User: Which surface of the ADP-ribose glycohydrolase OARD1 does this nanobody cover?

Target: MASLLNEDPERSRITYVKGDLFACSKTDSLAHCISEDCRMGAGIAVLFKKKFGGVQELLNQQKKSGEVAVLKRDGRYIYYLITKKRASHKPTYENLRKSLEAMKSHCLKNGVTDLSMPRIGCGLDRLQWENVSVIIEEVFEATDIKITVYTL

Starting nanobody: QVQLQESGGGLVQPGGSLRLSCAASGFTVSDSILSWVRQAPGEGREWVSSIFPELNLIYYADSVKGRFTIARDNVKNTLYLLMDSLKSDDTAVYYCARREMNNPYTLKIYWGQGTQVTVSS

In silico complex, binder last:
Amino acid sequence: MASLLNEDPERSRITYVKGDLFACSKTDSLAHCISEDCRMGAGIAVLFKKKFGGVQELLNQQKKSGEVAVLKRDGRYIYYLITKKRASHKPTYENLRKSLEAMKSHCLKNGVTDLSMPRIGCGLDRLQWENVSVIIEEVFEATDIKITVYTL
Amino acid sequence: QVQLQESGGGLVQPGGSLRLSCAASGFTVSDSILSWVRQAPGEGREWVSSIFPELNLIYYADSVKGRFTIARDNVKNTLYLLMDSLKSDDTAVYYCARREMNNPYTLKIYWGQGTQVTVSS
């Protein structure tokens, strides 16, 4: 069998699906990024707010940039990665990575094996998906957690 | 042709130091996401460190923070891993890797051949 050492198929934790994130498996936990103020006034965060509510519950957790707030809904977790202080700010890769580490820890403690998310940190937040996707791969590398990213 | 060639591995005593090099061709290290990944016998691959283009974002696994330093030399087109305070647990084959997003649904990884690091008393 010939070696492919210079090129190797990604043993990727990430699967990409074109479609509606909210049509994911009912057993998948979900993730997206928000600000510390939990405003959720733009982008996909509006849909998370409409579908899962819980704004006061999230505010009561008092999470800061680099942390994660969590709701439990219908036997699964909804992760709110806190990547910036105010909704009008831009996140940093450092805070996104810290938030992802916090989410990983919660997943491992609570038996989460499947996560679905959009291209977090991109679009209005203007992080580059190439960088974000590598960060996700690195944070979750030593886990068995499967990640699905939904795109339009 | 993307090619990555690691060197600088060897046998070292606990507490010792090594510098690994990864000579790159077919791409520019300054524009690339580059990583060191290691694999001990009988274990899976373990991410060690990454350096990103723009902003010089650098990350380390908790197991190596404060002991390892990733760097690149844009003139020599080479990635480095400076390893200090080596422990027996650092024994592994060390690979450099280039990560590239092929638009928009594919993340490719280009691997080097690896260099053996053995930390033994």
């Amino acid at each position: 069998m010939a070696s492919l050492l210079n090129e190797d198929p990604e043993r990727s934790r990430i699967t990409y699906v074109k479609g509606d994130l909210f049509a994911c498996s009912k057993t998948d936990s979900l993730a997206h990024c928000i600000s510390e103020d939990c405003r959720m006034g733009a982008g996909i965060a509006v849909l998370f707010k409409k579908k899962f509510g819980g704004v006061q519950e999230l505010l009561n957790q008092q999470k800061k940039s680099g942390e994660v707030a969590v709701l439990k809904r219908d036997g699964r977790y909804i992760y709110y990665l806190i990547t910036k202080k105010r909704a009008s700010h831009k996140p940093t890769y450092e805070n996104l990575r810290k938030s992802l580490e916090a989410m990983k820890s919660h997943c491992l403690k609570n038996g989460v094996t499947d996560l679905s998310m959009p291209r977090i940190g991109c679009g209005l937040d203007r992080l580059q998906w190439e960088n974000v996707s590598v960060i996700i791969e690195e944070v979750f590398e030593a886990t068995d957690i499967k990640i699905t990213v939904y795109t339009l | 042709q993307v090619q990555l060639q690691e060197s600088g591995g060897g046998l070292v005593q606990p507490g010792g130091s090594l510098r690994l090099s990864c000579a790159a061709s077919g791409f520019t290290v300054s524009d690339s996401i580059l990583s060191w990944v290691r694999q001990a016998p009988g274990e899976g691959r373990e991410w060690v460190s990454s350096i990103f283009p723009e902003l010089n974002l650098i990350y380390y696994a908790d197991s190596v923070k404060g002991r390892f330093t990733i760097a690149r030399d844009n003139v020599k087109n080479t990635l480095y891993l400076l390893m200090d305070s080596l422990k027996s647990d650092d024994t592994a084959v060390y690979y450099c890797a280039r990560r590239e997003m092929n638009n928009p649904y594919t993340l490719k990884i280009y691997w080097g051949q690896g260099t053996q690091v053995t930390v033994s008393s």

Expert: It covers the target's helix from Trp129 to Glu138, where hydrophobic Val134 lies among acidic side chains, and reaches Tyr93 and Arg97 on another helix. The nanobody's CDR3 also extends toward the target's N-terminal loop and strand residue Tyr16. Numbering is sequential along each chain, without an antibody scheme. All structures and binding effects here are computed, not measured.

User: What does Y110A do in the first round?

Expert: It removes the ring of CDR3 Tyr110, which rests against the target's Glu7. The substitution is predicted to impair binding. The variant cannot be placed reliably on the target, so no contacts explain the result. The starting design remains the current lead.

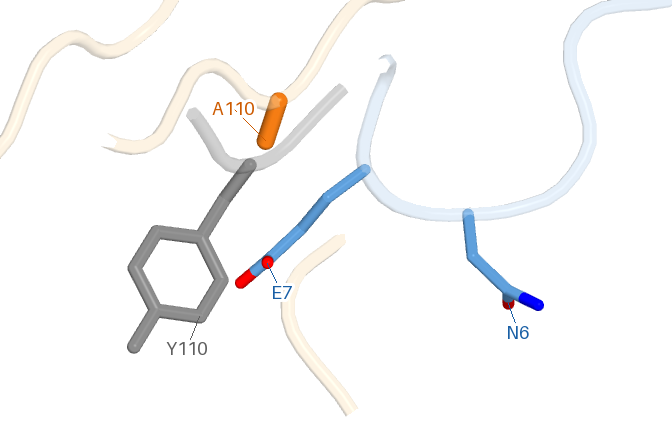
Y110A is shown near target Asn6 and Glu7, with the old side chain gray, the new one orange and target residues blue. In every panel, a dashed line is a polar contact in that particular model; the text follows the consensus of the predictions, so the two can differ.

User: What about R99W?

Expert: Arg99, in CDR3, lies against the target's Val134. Tryptophan is predicted to improve binding, and this variant becomes the current lead. The indole meets target Val134, Glu137 and Glu138, probably covering the helix better than a flexible arginine can. Elsewhere, binder Leu107 gains contact with target Ser133, while binder Trp111 leaves target Asp8.

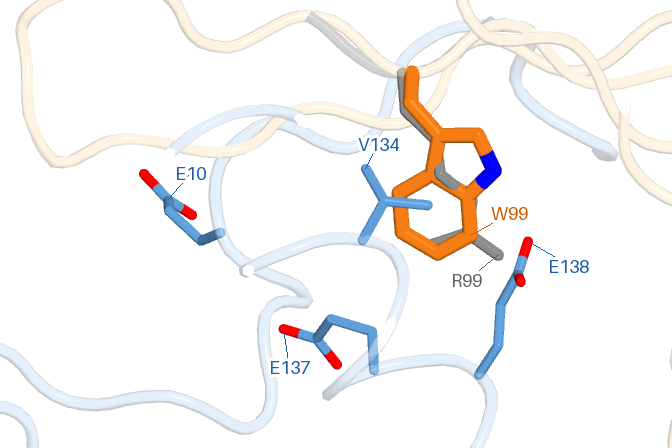
R99W is shown with target Val134, Glu137 and Glu138.

User: How does L107N fare?

Expert: CDR3 Leu107 sits against the target's Ser133, Val134 and Glu137. Asparagine is predicted to impair binding, so leucine stays. The new side chain only grazes target Ile14, Tyr16 and Glu137, and other binder residues lose contacts with target Asn131 and Trp129. A polar amide is probably a poor partner for the valine.

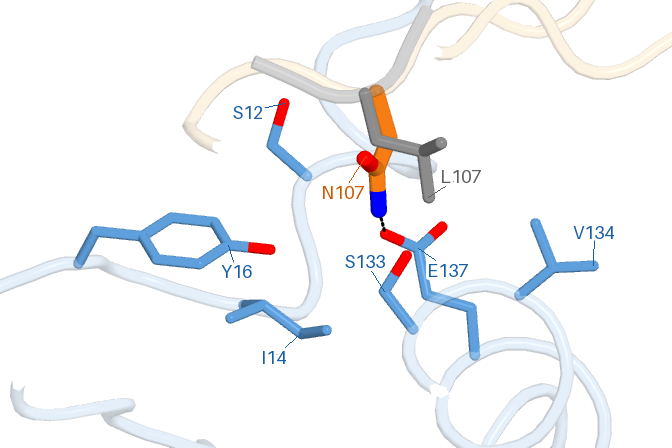
L107N is shown among target Ile14, Tyr16, Ser133, Val134 and Glu137.

User: And I109R?

Expert: In the current lead, CDR3 Ile109 just brushes the target's Asn6 and Glu7. This substitution is predicted to improve binding and is carried forward. Arg109 and the binder's framework Arg45 both form salt bridges with target Glu141. Charge pairing seems to outweigh the loss of a contact with target Asn131 and of hydrogen bonds to Glu130 and Glu138.

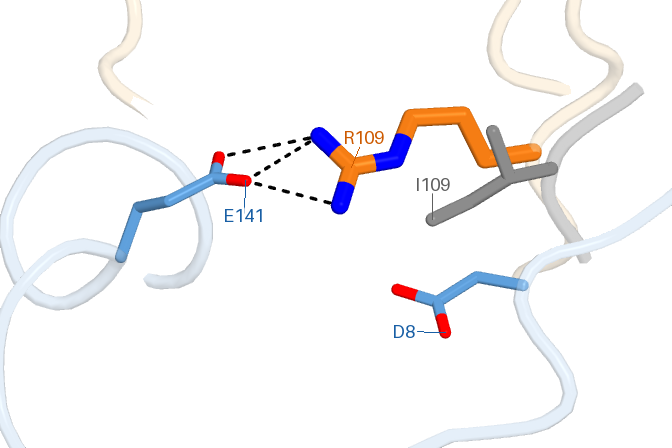
I109R is shown with target Asp8 and Glu141.

User: What happens with W99Y?

Expert: Binder Trp99 covers the target's Val134 and Glu137 and hydrogen-bonds to Glu138. Tyrosine is predicted to leave binding about the same, and tryptophan is kept. The phenol ring lies against Val134 and Glu138, suggesting that another aromatic can serve even without that hydrogen bond.

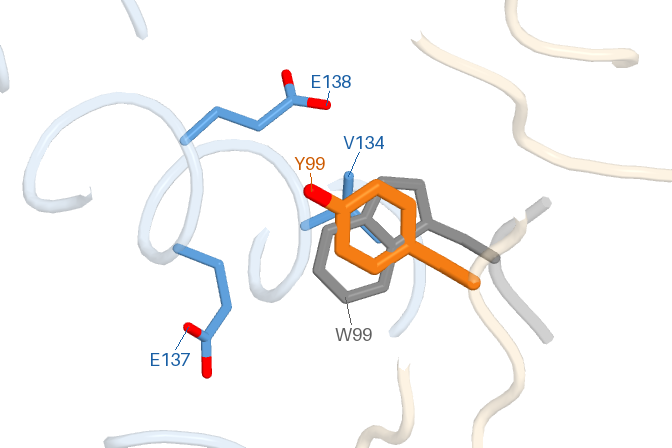
W99Y is shown beside target Val134, Glu137 and Glu138.

User: What does S50H do in CDR2?

Expert: Ser50 hydrogen-bonds to the target's Glu138. With histidine, predicted binding is essentially unchanged, so serine stays. Histidine keeps the bond and presses against Glu138, but the nanobody shifts. Binder Asp62 pairs with target Lys98 while nearing the like-charged Glu94, binder Phe52 trades target Val134 for Tyr93, and some other packing is lost. These changes may cancel.

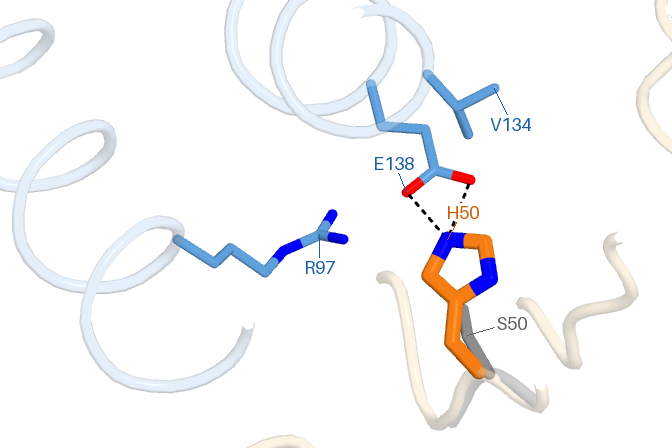
S50H is shown with target Arg97, Val134 and Glu138, with the old binder overlaid on the new pose.

User: What about W99R in the current lead?

Expert: This exchanges the indole contacting target Val134, Glu137 and Glu138 for the starting arginine. It is predicted to impair binding greatly, and Trp99 stays. No dependable binding arrangement emerges, so the contacts cannot say why. Apparently a positive charge cannot replace the ring, even beside glutamates.

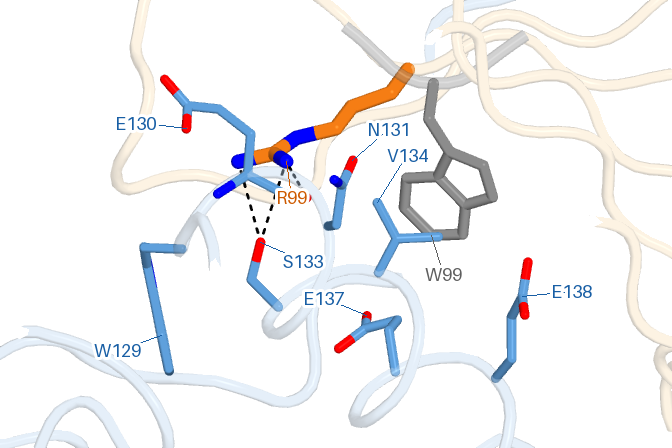
W99R is shown along the target helix, including Val134, Glu137 and Glu138.

User: And W99M?

Expert: A flexible thioether replaces the same ring on target Val134 and Glu137, along with its bond to Glu138. Methionine is predicted to impair binding severely and is not kept. It touches only Val134. The nanobody shifts, separating its Arg45 from target Glu141 and its Leu107 from target Ser133. A slender chain probably covers too little of the helix.

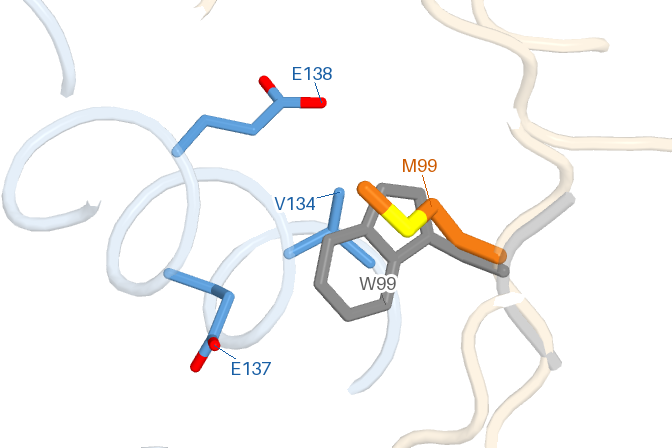
W99M is shown with target Val134, Glu137 and Glu138.

User: How does the round with L57I go?

Expert: Leu57, in CDR2, leans on the target's Tyr93. Predicted binding holds about level, and the current lead stands. Isoleucine, which branches nearer the backbone, only skims Tyr93, so close packing here may contribute little.

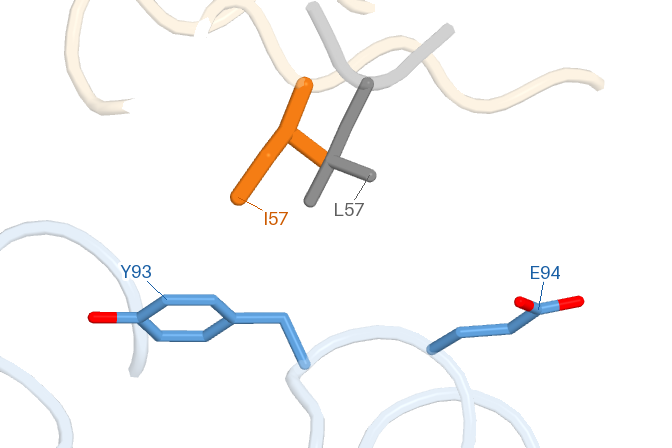
L57I is shown near target Tyr93 and Glu94.

User: What comes of W99L?

Expert: A branched aliphatic side chain replaces the tryptophan spanning target Val134, Glu137 and Glu138. It is predicted to impair binding sharply, so tryptophan remains. Leucine reaches only Val134. Binder Arg45 and Arg109 lose target Glu141, and binder Leu107 loses target Ser133, although Arg109 pairs with target Glu137 and a backbone hydrogen bond to Glu130 returns. Hydrophobicity alone seems insufficient without a broad aromatic face.

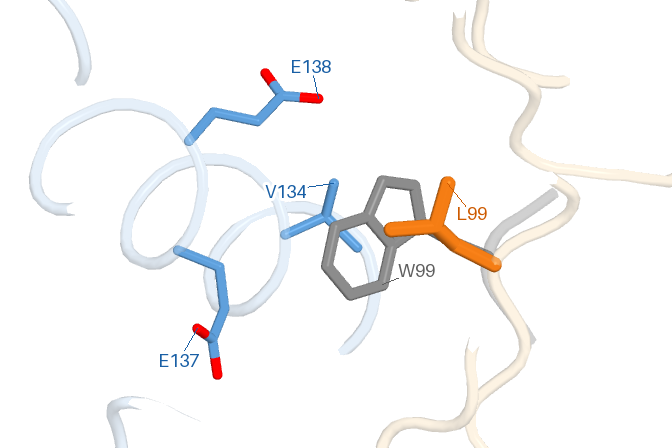
W99L is shown against target Val134, Glu137 and Glu138.

User: What about L107M?

Expert: Binder Leu107 now contacts the target's Ser133 and Val134. Methionine is predicted to make little difference and is not adopted. It meets target Glu130 and Val134, while binder Tyr105 gains contacts with target Tyr16, Arg119 and Trp129, and binder Met101 loses Trp129. Unlike asparagine, methionine keeps nonpolar cover over the valine, which may explain the tolerance.

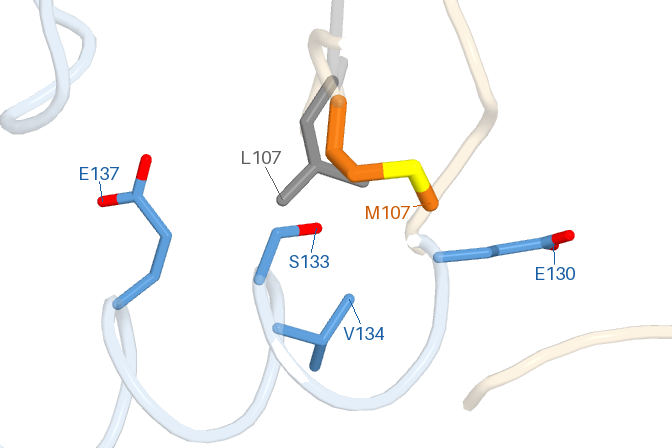
L107M is shown with target Glu130, Ser133, Val134 and Glu137.

User: And Y110E?

Expert: In the current lead, binder Tyr110 makes only glancing contact with target Asn6. Binding is predicted to stay much the same, and tyrosine is retained. Glutamate finds no lasting partner on the target. The ring thus seems dispensable here, whereas alanine was tried in the starting design, where the ring lay against target Glu7.

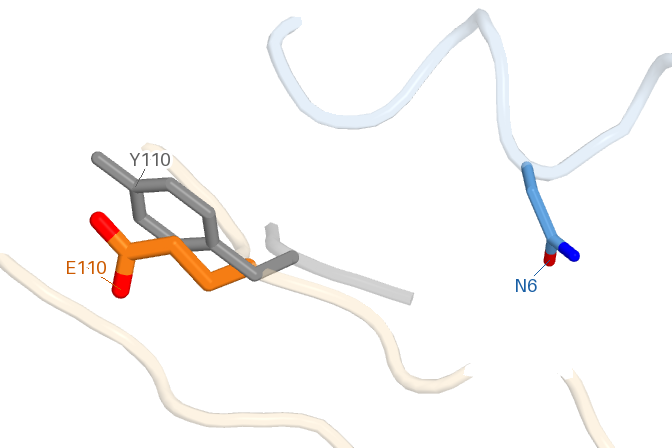
Y110E is shown near target Asn6.

User: What does N102P do?

Expert: Asn102, in CDR3, has no persistent contact with the target. Proline is predicted to improve binding and joins the current lead. It has no persistent contact either, but nearby binder Pro104 gains a backbone hydrogen bond to target Arg119, one also present in the starting design. Proline restricts backbone rotation and may steady the loop in a suitable shape, though that is an inference.

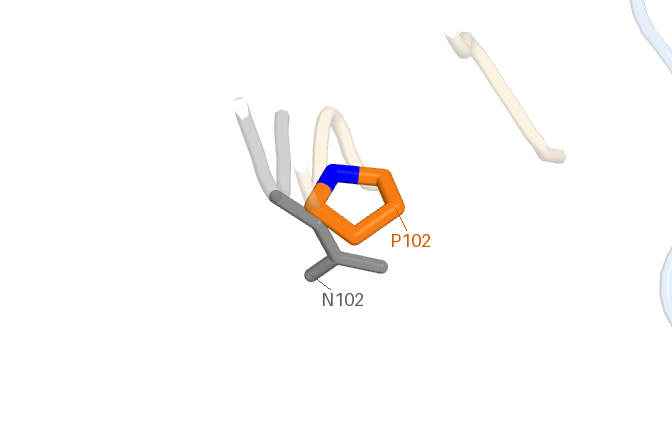
N102P is shown with no target residue close enough to draw.

User: How about R109Q?

Expert: Binder Arg109 now forms salt bridges with target Glu10 and Glu141, and its backbone hydrogen-bonds to that of Glu10. Glutamine is predicted to impair binding, so arginine stays. Gln109 merely brushes target Asn6 and Glu7. The nanobody moves, with its Arg45 losing target Glu10 and its Leu107 losing target Ser12. Since isoleucine also trails arginine, positive charge probably matters here.

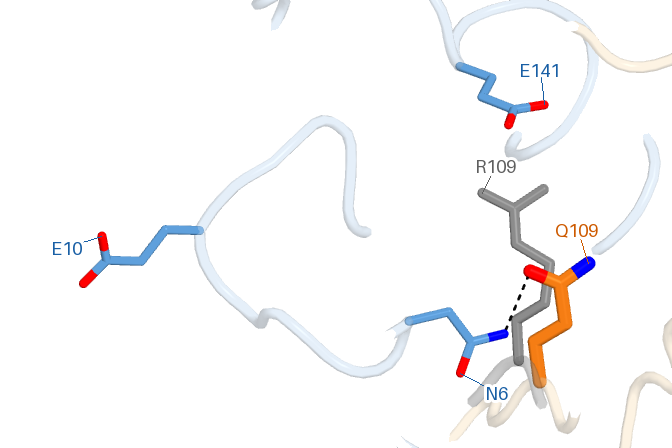
R109Q is shown with target Asn6, Glu10 and Glu141.

User: What is the effect of M101F?

Expert: CDR3 Met101 nestles against the target's Trp129 and Glu130. The substitution is predicted to impair binding and is dropped. Phenylalanine keeps Glu130 but loses Trp129, and binder Ile33 parts from Glu130. A rigid ring may be unable to follow the surface as methionine does.

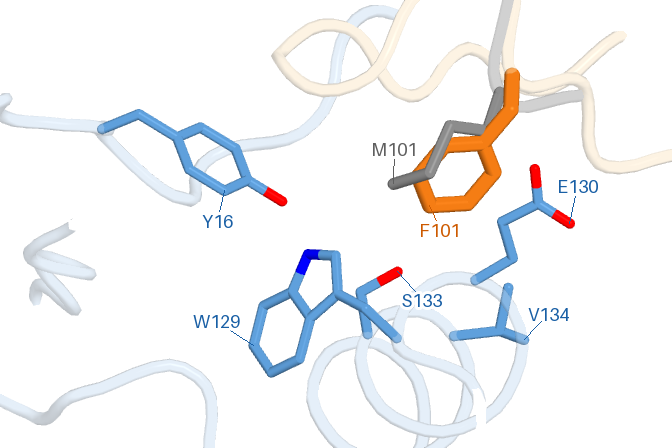
M101F is shown among target residues including Trp129 and Glu130.

User: And L57F?

Expert: This puts a ring where binder Leu57 meets target Tyr93. No appreciable change in binding is predicted, and leucine stays. Phenylalanine also rests on Tyr93, which, together with the isoleucine result, suggests a position that accepts varied hydrophobic shapes.

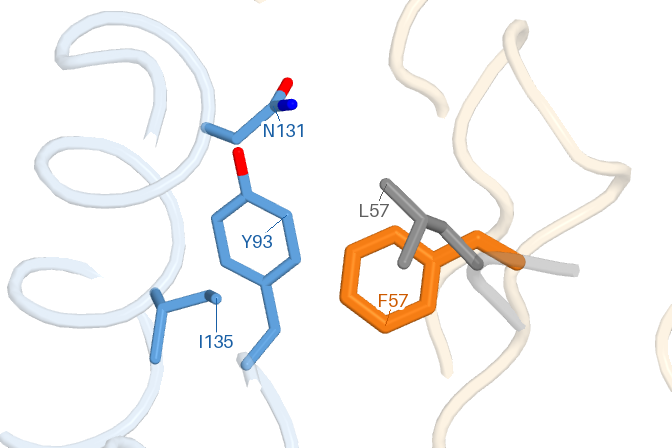
L57F is shown with target Tyr93, Asn131 and Ile135.

User: Which design comes out best overall?

Expert: The R99W/N102P/I109R variant, which is predicted to bind far better than the start, with moderate confidence in its modelled interface.

Its sequence is: QVQLQESGGGLVQPGGSLRLSCAASGFTVSDSILSWVRQAPGEGREWVSSIFPELNLIYYADSVKGRFTIARDNVKNTLYLLMDSLKSDDTAVYYCARWEMPNPYTLKRYWGQGTQVTVSS

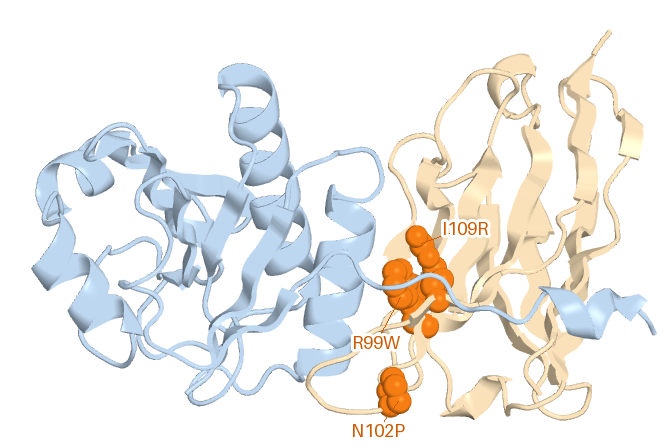
The whole final complex is shown with the target pale blue, the binder pale orange and the side chains of R99W/N102P/I109R as orange spheres.

User: What does this target want from a binder?

Expert: The predictions favor covering the target's Val134 and pairing with the glutamates around it. In CDR3, that means tryptophan or tyrosine at 99, leucine or methionine at 107, and arginine at 109, which joins framework Arg45 in facing target Glu10 and Glu141. They also favor flexible methionine at 101 against target Trp129, and proline at 102, perhaps for loop shape.

Binder Ile33, Trp47, Phe52 and Tyr59 add packing against the helices, though no round tests them. Binder position 50 can hydrogen-bond to target Glu138 with serine or histidine, and 57 tolerates each hydrophobic residue tried.

The predictions argue against arginine, methionine or leucine at binder position 99, asparagine at 107, phenylalanine at 101, and the uncharged isoleucine or glutamine at 109. Position 110 calls for care, since alanine is disfavored in the starting design while glutamate is tolerated in a later one.